# Substitutions in a minibinder against a VapC45 PIN-like domain-containing protein

The target was a VapC45 PIN-like domain-containing protein from Chloroflexota.

Target sequence: MRLFFDESMGTKVPGALLHIGVPGAEDIERPKRGGPIQQGAADPAWLRWVGQHGYLGLSEDTAILQSVALVDLIRLSNCGLVFLKTGQAPRWEVLRLLLIRWEWLQAVERDVPRPFAFVLGRNRRARRVL

Starting binder sequence: NRRRRRRRRRRLRRLLRRLKRRFARSNPTPEQRARYKDLIGNLIFYFINITTGDDDDDDEDFEEDVEEFYKAADEIEKLLREIQ

This is the structural model for those sequences.
């Protein structure tokens, strides 16, 4: 599975996943200099890129789901997204949640027709929002 | 409880496969195909929740996912009856 972590996710969680070599992670991307998406890029830019390149997008910025324009863009770009409702959880707790739900992430990325958007909570429960 | 969940998962897997086969053999309109895409997305999502969940998870959460799975399955069956 190919993962894109938006800027709301920070650098530590994707960095940790990349360094430990989690099975099934084909690619781990984030906003960075010299990458396809720069730090500070607006939400439409990374959403279009994620949809165009077939990445599974991960974000803690649930405000995106309150924007009619951004939700329309998610549909039009054929995105697959998982939003983490993790509040102000420390980075190790966010990493733990992703690892606990790793098989779920792989299955969702593989089997659910796009577009989709899910919210994954700290209680490990997921709901479909798109 | 663990054995009951395994039997439920097998039953749900068979239903999912059957509905996918029936739709694949149908001749839907573009509108019916769009409806199916949304409904099958729900069905697959709840199936994934059911099959990747911890066997020790709350029974209420498990039963909620099963209920939502059957709701999506019933809607697909209604759609399949409309395709003729």
């Amino acid at each position: 599975m190919r993962l894109f972590f938006d800027e709301s996710m920070g650098t530590k969680v994707p960095g940790a996943l990349l360094h430990i070599g989690v099975p099934g992670a084909e690619d781990i991307e984030r906003p960075k200099r010299g990458g396809p998406i720069q730090q500070g890029a607006a939400d439409p830019a990374w959403l279009r890129w994620v949809g165009q390149h077939g990445y599974l997008g991960l974000s803690e910025d649930t405000a995106i789901l309150q924007s009619v324009a951004l939700v329309d863009l998610i549909r039009l770009s054929n995105c697959g997204l998982v939003f983490l409702k993790t509040g102000q959880a420390p980075r190790w707790e966010v990493l733990r949640l992703l690892l606990i739900r790793w098989e779920w992430l792989q299955a969702v990325e593989r089997d659910v027709p796009r577009p989709f958007a899910f919210v994954l909570g700290r209680n490990r429960r997921a709901r479909r929002v798109l | 409880n663990r054995r009951r969940r395994r039997r439920r998962r097998r039953r749900l897997r068979r239903l999912l496969r059957r509905l996918k086969r029936r739709f694949a053999r149908s001749n839907p309109t573009p509108e019916q195909r769009a409806r199916y895409k949304d409904l099958i997305g729900n069905l697959i999502f709840y199936f994934i929740n059911i099959t990747t969940g911890d066997d020790d998870d709350d029974d209420e959460d498990f039963e909620e996912d099963v209920e939502e799975f059957y709701k999506a399955a019933d809607e697909i069956e209604k759609l399949l009856r409309e395709i003729q």

All structures and outcomes below were predicted by computation, not measured, and real binding may differ.

## Contacts from binder helices 2 and 3

The substitution E64T left predicted binding essentially as it was. Binder Glu64, on helix 3, had formed a salt bridge with target Arg125, whereas the shorter, neutral threonine made no lasting contact. The bridge therefore seemed to contribute little, as is common for ion pairs exposed to water. The starting design remained the incumbent, the best design so far and the parent of the next mutant.

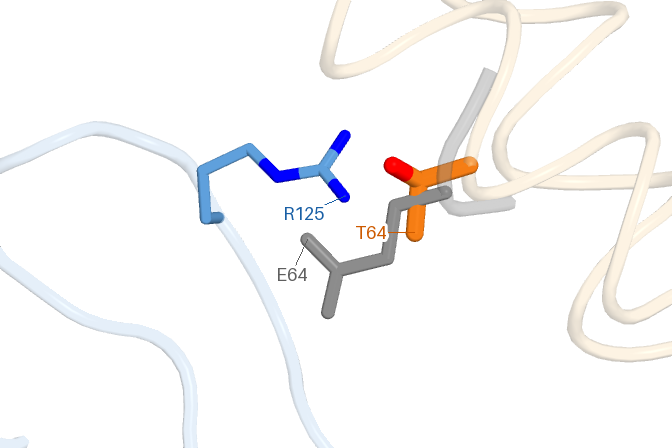
E64T beside target Arg125, with the old side chain in gray, the new one in orange and the target residue in blue. These views use one predicted model apiece and draw its polar contacts as dashes; the text counts only contacts that most of the models share.

Computational assessment of K37L/G41Q/N42Y/F45W placed it far below the incumbent. All four positions lay on binder helix 2, where Lys37 had rested against target Pro113, Gly41 had grazed the target, Asn42 had hydrogen-bonded to target Arg128, and Phe45 had lain against target Phe118 and the strand from Ala126 to Arg128. The mutant could not be placed reliably. Crowding by larger side chains was plausible, but no single substitution could be blamed.

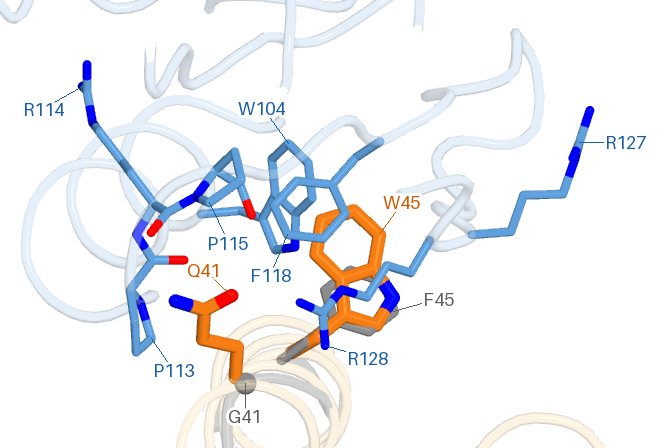
F45W and G41Q, overlaid on the incumbent's pose, near target Trp104, Pro113, Phe118 and Arg128.

As a variant of the incumbent, G41Y/N42E/I44Y/F45Y was predicted to be a far weaker binder. It clustered tyrosines on helix 2, including one in place of Ile44, which had contacted target Asp111 and Val112. Binder Glu42 could in principle have paired with target Arg128, but no dependable bound arrangement emerged in which to check this.

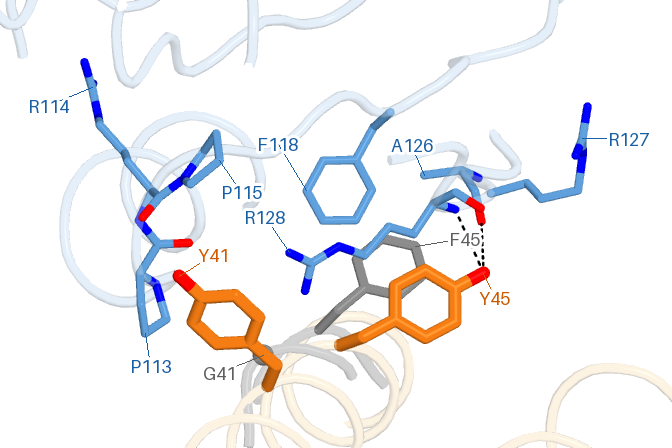
F45Y and G41Y with target Pro113, Pro115, Phe118 and Arg128.

With E64D made, recognition of the target was expected to continue about unaltered. Aspartate kept the negative charge but was one methylene shorter, and the salt bridge to target Arg125 disappeared. Like threonine, it suggested that binder position 64 could give up this contact at little cost. The incumbent kept Glu64.

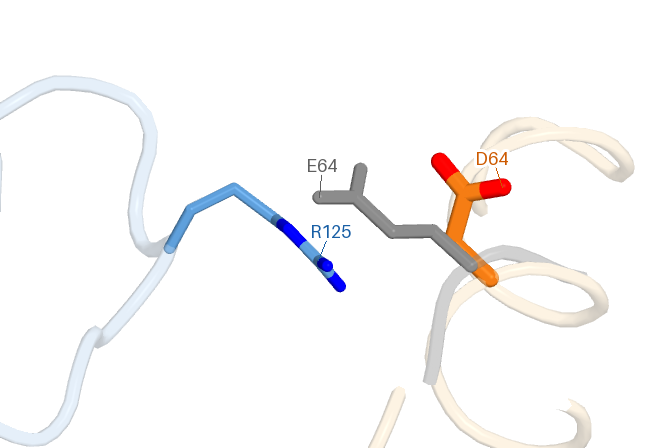
E64D beside target Arg125.

The next mutant modeled was K37F/F45M/I48V/E64K, and it appeared to impair binding severely. Binder Ile48 had nestled against a nonpolar patch of target helix formed by Trp104, Ala107 and Val108. Valine offered less surface there, methionine removed the ring at position 45, and Lys64 put a positive charge near target Arg125. Any of these, or the loss of binder Lys37, might have mattered, but the complex was too uncertain to tell.

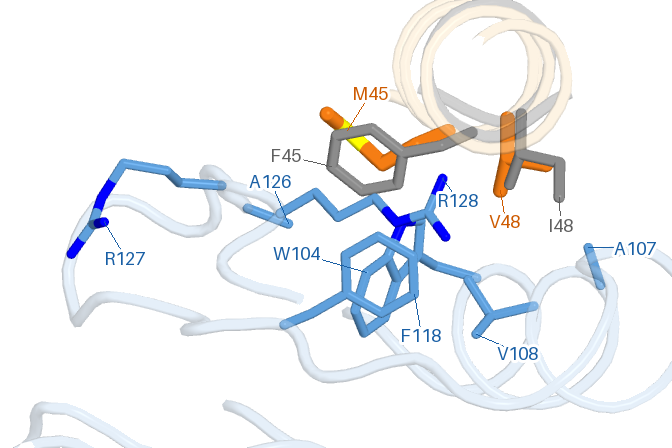
F45M and I48V with target Trp104, Ala107, Val108 and Phe118.

The net effect of I40L/N42L/D61E/D65Y was a large reduction in predicted binding. Binder Ile40 had only brushed target Pro113, while Asp61 and Asp65 on helix 3 had formed salt bridges with target Arg125. The Leu42 side chain could not hydrogen-bond as asparagine had, and Tyr65 removed a charge. Without a trustworthy placement of the mutant, the cause remained unresolved.

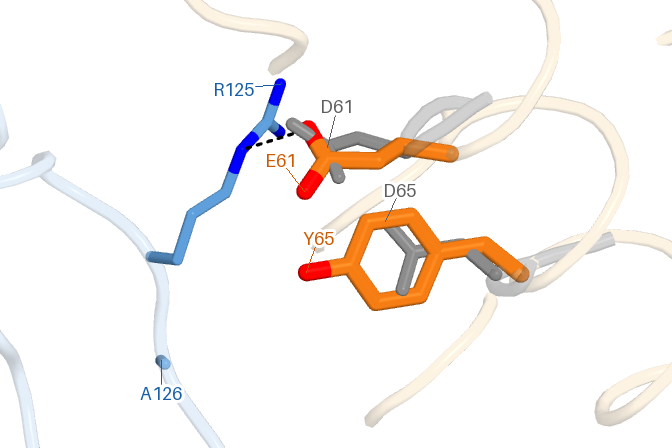
D61E and D65Y near target Arg125 and Ala126.

## Binder position 45 and its neighbors

Evaluated alone, F45Y fell far below the incumbent in predicted binding. Binder Phe45 had fitted against target Phe118, Ala126, Arg127 and Arg128, and adding just a hydroxyl left the binder without a well-defined position. The site may have lacked room at the tip of the ring, or a partner for a buried polar group. This substitution could also have contributed to the earlier result with clustered tyrosines.

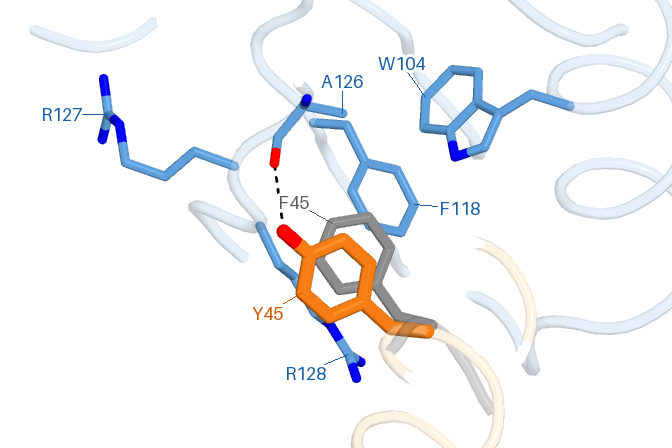
F45Y among target Trp104, Phe118, Ala126, Arg127 and Arg128.

The F45G mutant was predicted to bind about as effectively as the incumbent. Glycine gave up the ring's packing and only skimmed target Phe118, but binder Asn49 gained a hydrogen bond to the backbone of target Ala126, which may have offset some of the loss. An empty site was apparently easier to accommodate than an ill-fitting side chain. Phe45 was retained.

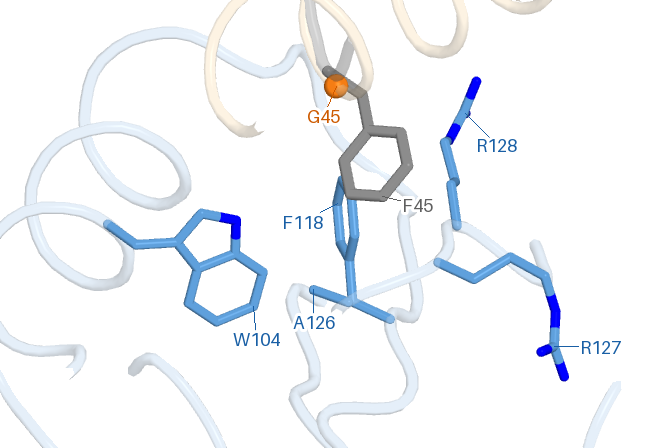
F45G with target Trp104, Phe118 and Ala126 to Arg128.

Once N42D/I44M/I48E/D65A was introduced, modeled recognition deteriorated sharply. No credible complex was obtained. Glu48 would have brought a carboxylate to the nonpolar patch around target Val108, where shedding its water should be costly. This was only a candidate explanation, since the mutant also altered binder residues facing target Arg128, Val112 and Arg125.

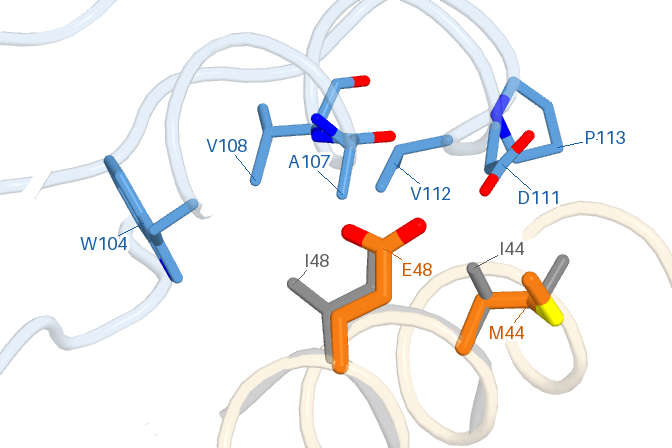
I48E and I44M, superimposed on the incumbent's pose, with target Trp104, Val108, Asp111 and Val112.

K37L was modeled on its own and appeared to impair binding. Binder Lys37 had lain against Pro113 in a target loop and hydrogen-bonded to the backbone of the adjacent Arg114, whereas leucine maintained neither contact. Lysine probably suited this loop because it combines a long aliphatic stem for packing with a terminal hydrogen-bond donor.

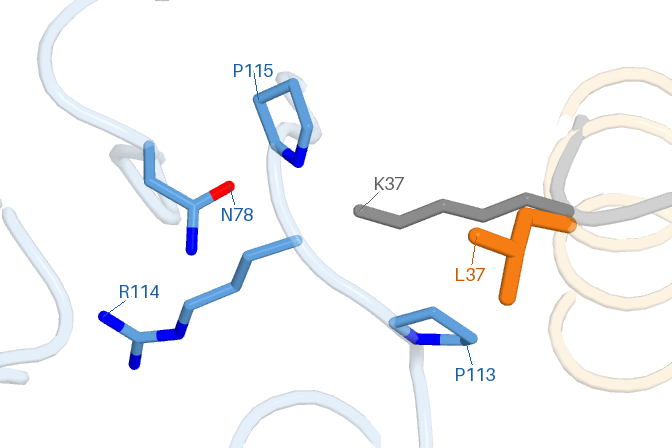
K37L near target Asn78, Pro113, Arg114 and Pro115.

What N42Q/I48L/N49I/D65E did was greatly reduce predicted binding. Three substitutions were conservative, changing only length or branching, while N49I removed the binder amide that had hydrogen-bonded to target Trp104. Either that loss or a poorer steric fit could have been responsible, but the mutant's orientation was too doubtful to distinguish them.

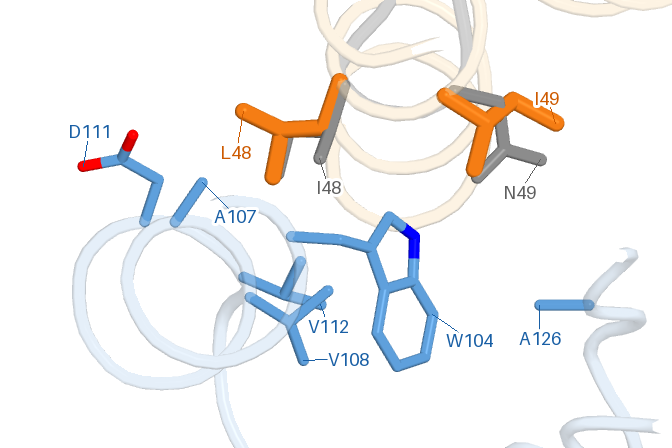
I48L and N49I, laid onto the incumbent's pose, with target Trp104, Ala107, Val108 and Ala126.

The prediction for F45L put it far below the incumbent. Leucine still touched target Phe118 and Arg128 but no longer packed against Ala126 or Arg127. Binder Asn49 gained a hydrogen bond to the backbone of target Ala126, and binder Asp61 gained a backbone hydrogen bond with target Arg125. These contacts did not explain the result, since glycine had surrendered more packing without a comparable penalty.

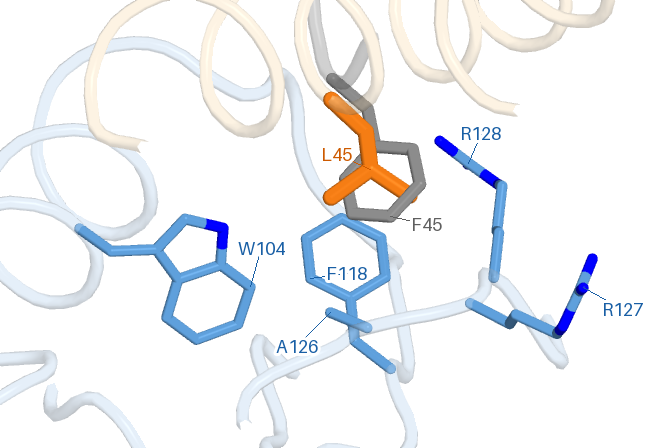
F45L among target Trp104, Phe118, Ala126, Arg127 and Arg128.

## The target strand from Arg125 to Arg128

As a variant of the incumbent, D61Y was predicted to be a stronger binder. On binder helix 3, Asp61 had both leaned against target Arg125 and formed a salt bridge with it, and tyrosine kept only the packing. An aromatic ring offers arginine a broad surface and the possibility of a cation–π interaction, which may have outweighed the lost ion pair. This mutant became the incumbent, and Tyr61 was carried forward.

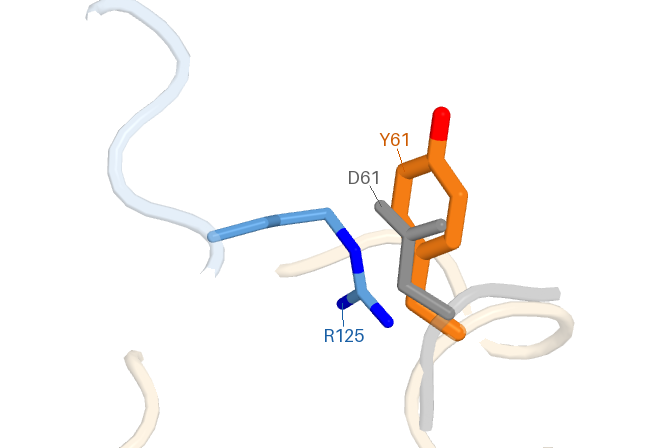
D61Y beside target Arg125.

When N42L/F45W/N49K/T52R was added, predicted recognition deteriorated greatly. In the incumbent, binder Thr52 had contacted target Glu103 and Trp104 and made a backbone hydrogen bond with target Arg101. The mutant replaced the asparagines bonded to target Arg128 and Trp104, enlarged the ring at position 45, and added positive charges near an arginine-rich surface. Crowding and repulsion were both possible, although no reliable complex was available to show either.

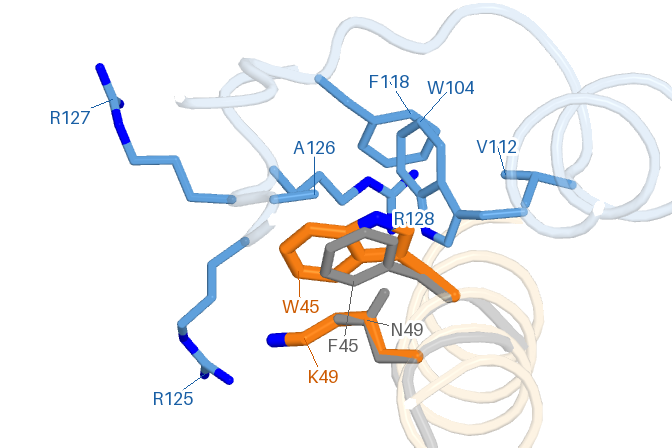
F45W and N49K, overlaid on the incumbent's pose, with target Trp104, Phe118, Arg125 and Arg128.

Modeling of F45P indicated severely impaired binding. The binder, which had presented Phe45 to target Phe118 and the nearby strand, no longer adopted a convincing position. Because glycine had been tolerated in the starting design, loss of the aromatic ring seemed an insufficient reason. Proline lacks the backbone NH needed within a helix and may have distorted helix 2.

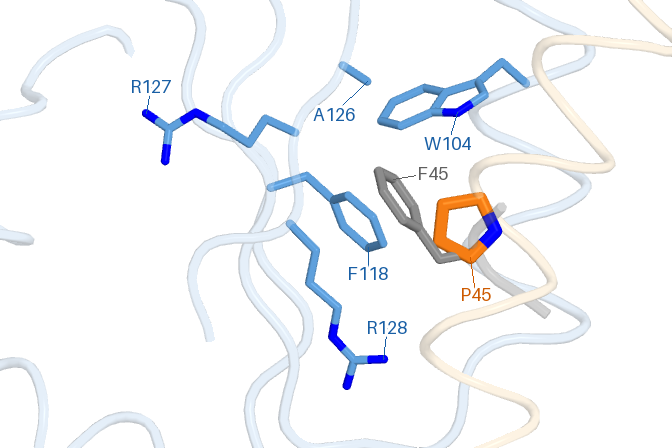
F45P with target Trp104, Phe118 and Ala126 to Arg128.

Taken together, N1H/G41Q/F45G/I48L lowered predicted binding by a large margin. Binder position 1 made no persistent contact before or after. Unlike glycine, Gln41 pressed against target Val112, Pro113 and Arg128, and hydrogen-bonded to Arg128 and the backbones of Pro113 and Pro115. Binder Asp38 also gained a salt bridge to target Arg128.

Farther along the helix, however, Gly45 scarcely reached target Phe118, Leu48 kept target Ala107 and Val108 but lost Trp104, and Asn49 traded its bond to target Trp104 for one to the Ala126 backbone. Disengagement from Trp104 may have outweighed the new contacts, although the substitutions' effects could not be separated. None was kept.

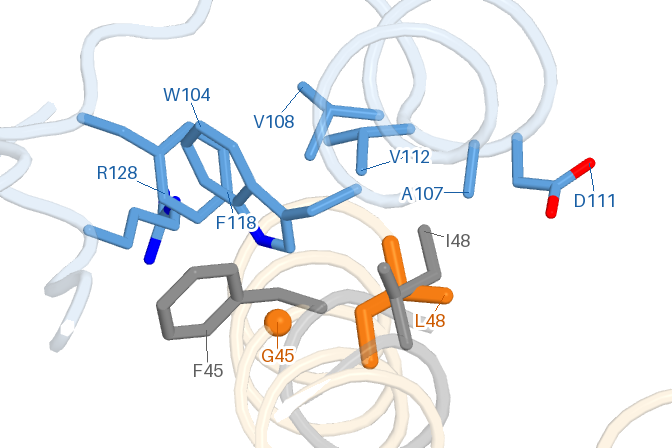
I48L and F45G with target Trp104, Ala107, Val108 and Phe118.

Computational assessment of L16K/N42S/Y70K/K78A placed it above the incumbent. Binder Ser42 preserved the hydrogen bond to target Arg128 with a smaller side chain. That arginine gained a salt bridge with binder Asp38 and a backbone hydrogen bond with binder Gly41, while binder Phe45 now also reached target Trp104. Serine may have allowed a closer fit. However, position 16 on helix 1 and positions 70 and 78 on helix 3, though without stable target contacts before or after, could have acted through the binder's fold. All four substitutions were carried forward.

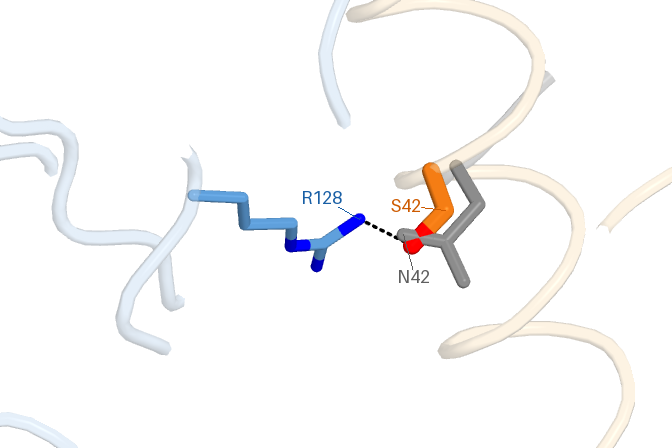
N42S beside target Arg128.

## The interface as a whole

The best design carried L16K/N42S/D61Y/Y70K/K78A. It was predicted to bind far better than the starting design, and its interface was modeled with confidence.

Final binder sequence: NRRRRRRRRRRLRRLKRRLKRRFARSNPTPEQRARYKDLIGSLIFYFINITTGDDDDDDEYFEEDVEEFKKAADEIEALLREIQ

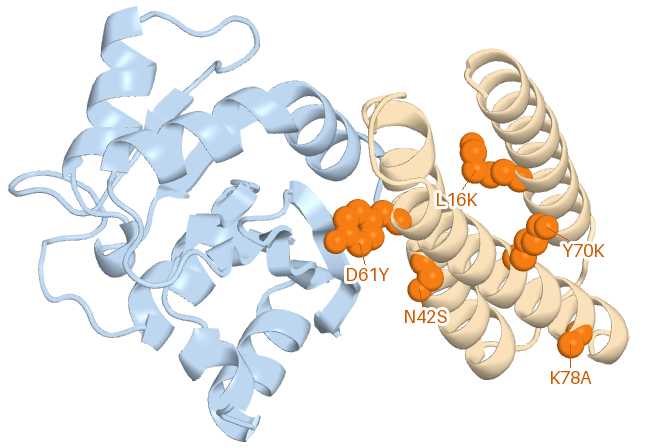
The final complex, with the target in pale blue, the binder in pale orange and the side chains that differ from the start as orange spheres.

The predictions favored a binder whose helix 2 presented a closely fitted nonpolar face: Ile44 against target Asp111 and Val112, Phe45 among target Trp104, Phe118 and Ala126 to Arg128, and Ile48 against target Trp104, Ala107 and Val108. Polar binder residues flanked this face. Lys37 supplied a long hydrogen-bond donor for the target loop, Asn49 and Thr52 engaged target Trp104, and acidic Asp38 joined the small Gly41 and Ser42 around target Arg128. Of these positions, only 37 and 45 were varied alone, so the other preferences were less certain.

On helix 3, the predictions preferred tyrosine to aspartate at position 61, facing target Arg125, while the salt bridge from position 64 was dispensable in the starting design. They disfavored leucine at position 37 and tyrosine, leucine or proline at position 45, although glycine was tolerated there as a single substitution. Every mutant that changed several helix 2 residues at once fared far worse, even one that gained hydrogen bonds. Overall, the predictions favored preserving the nonpolar face of helix 2, keeping positions 41 and 42 small, and offering target Arg125 an aromatic partner.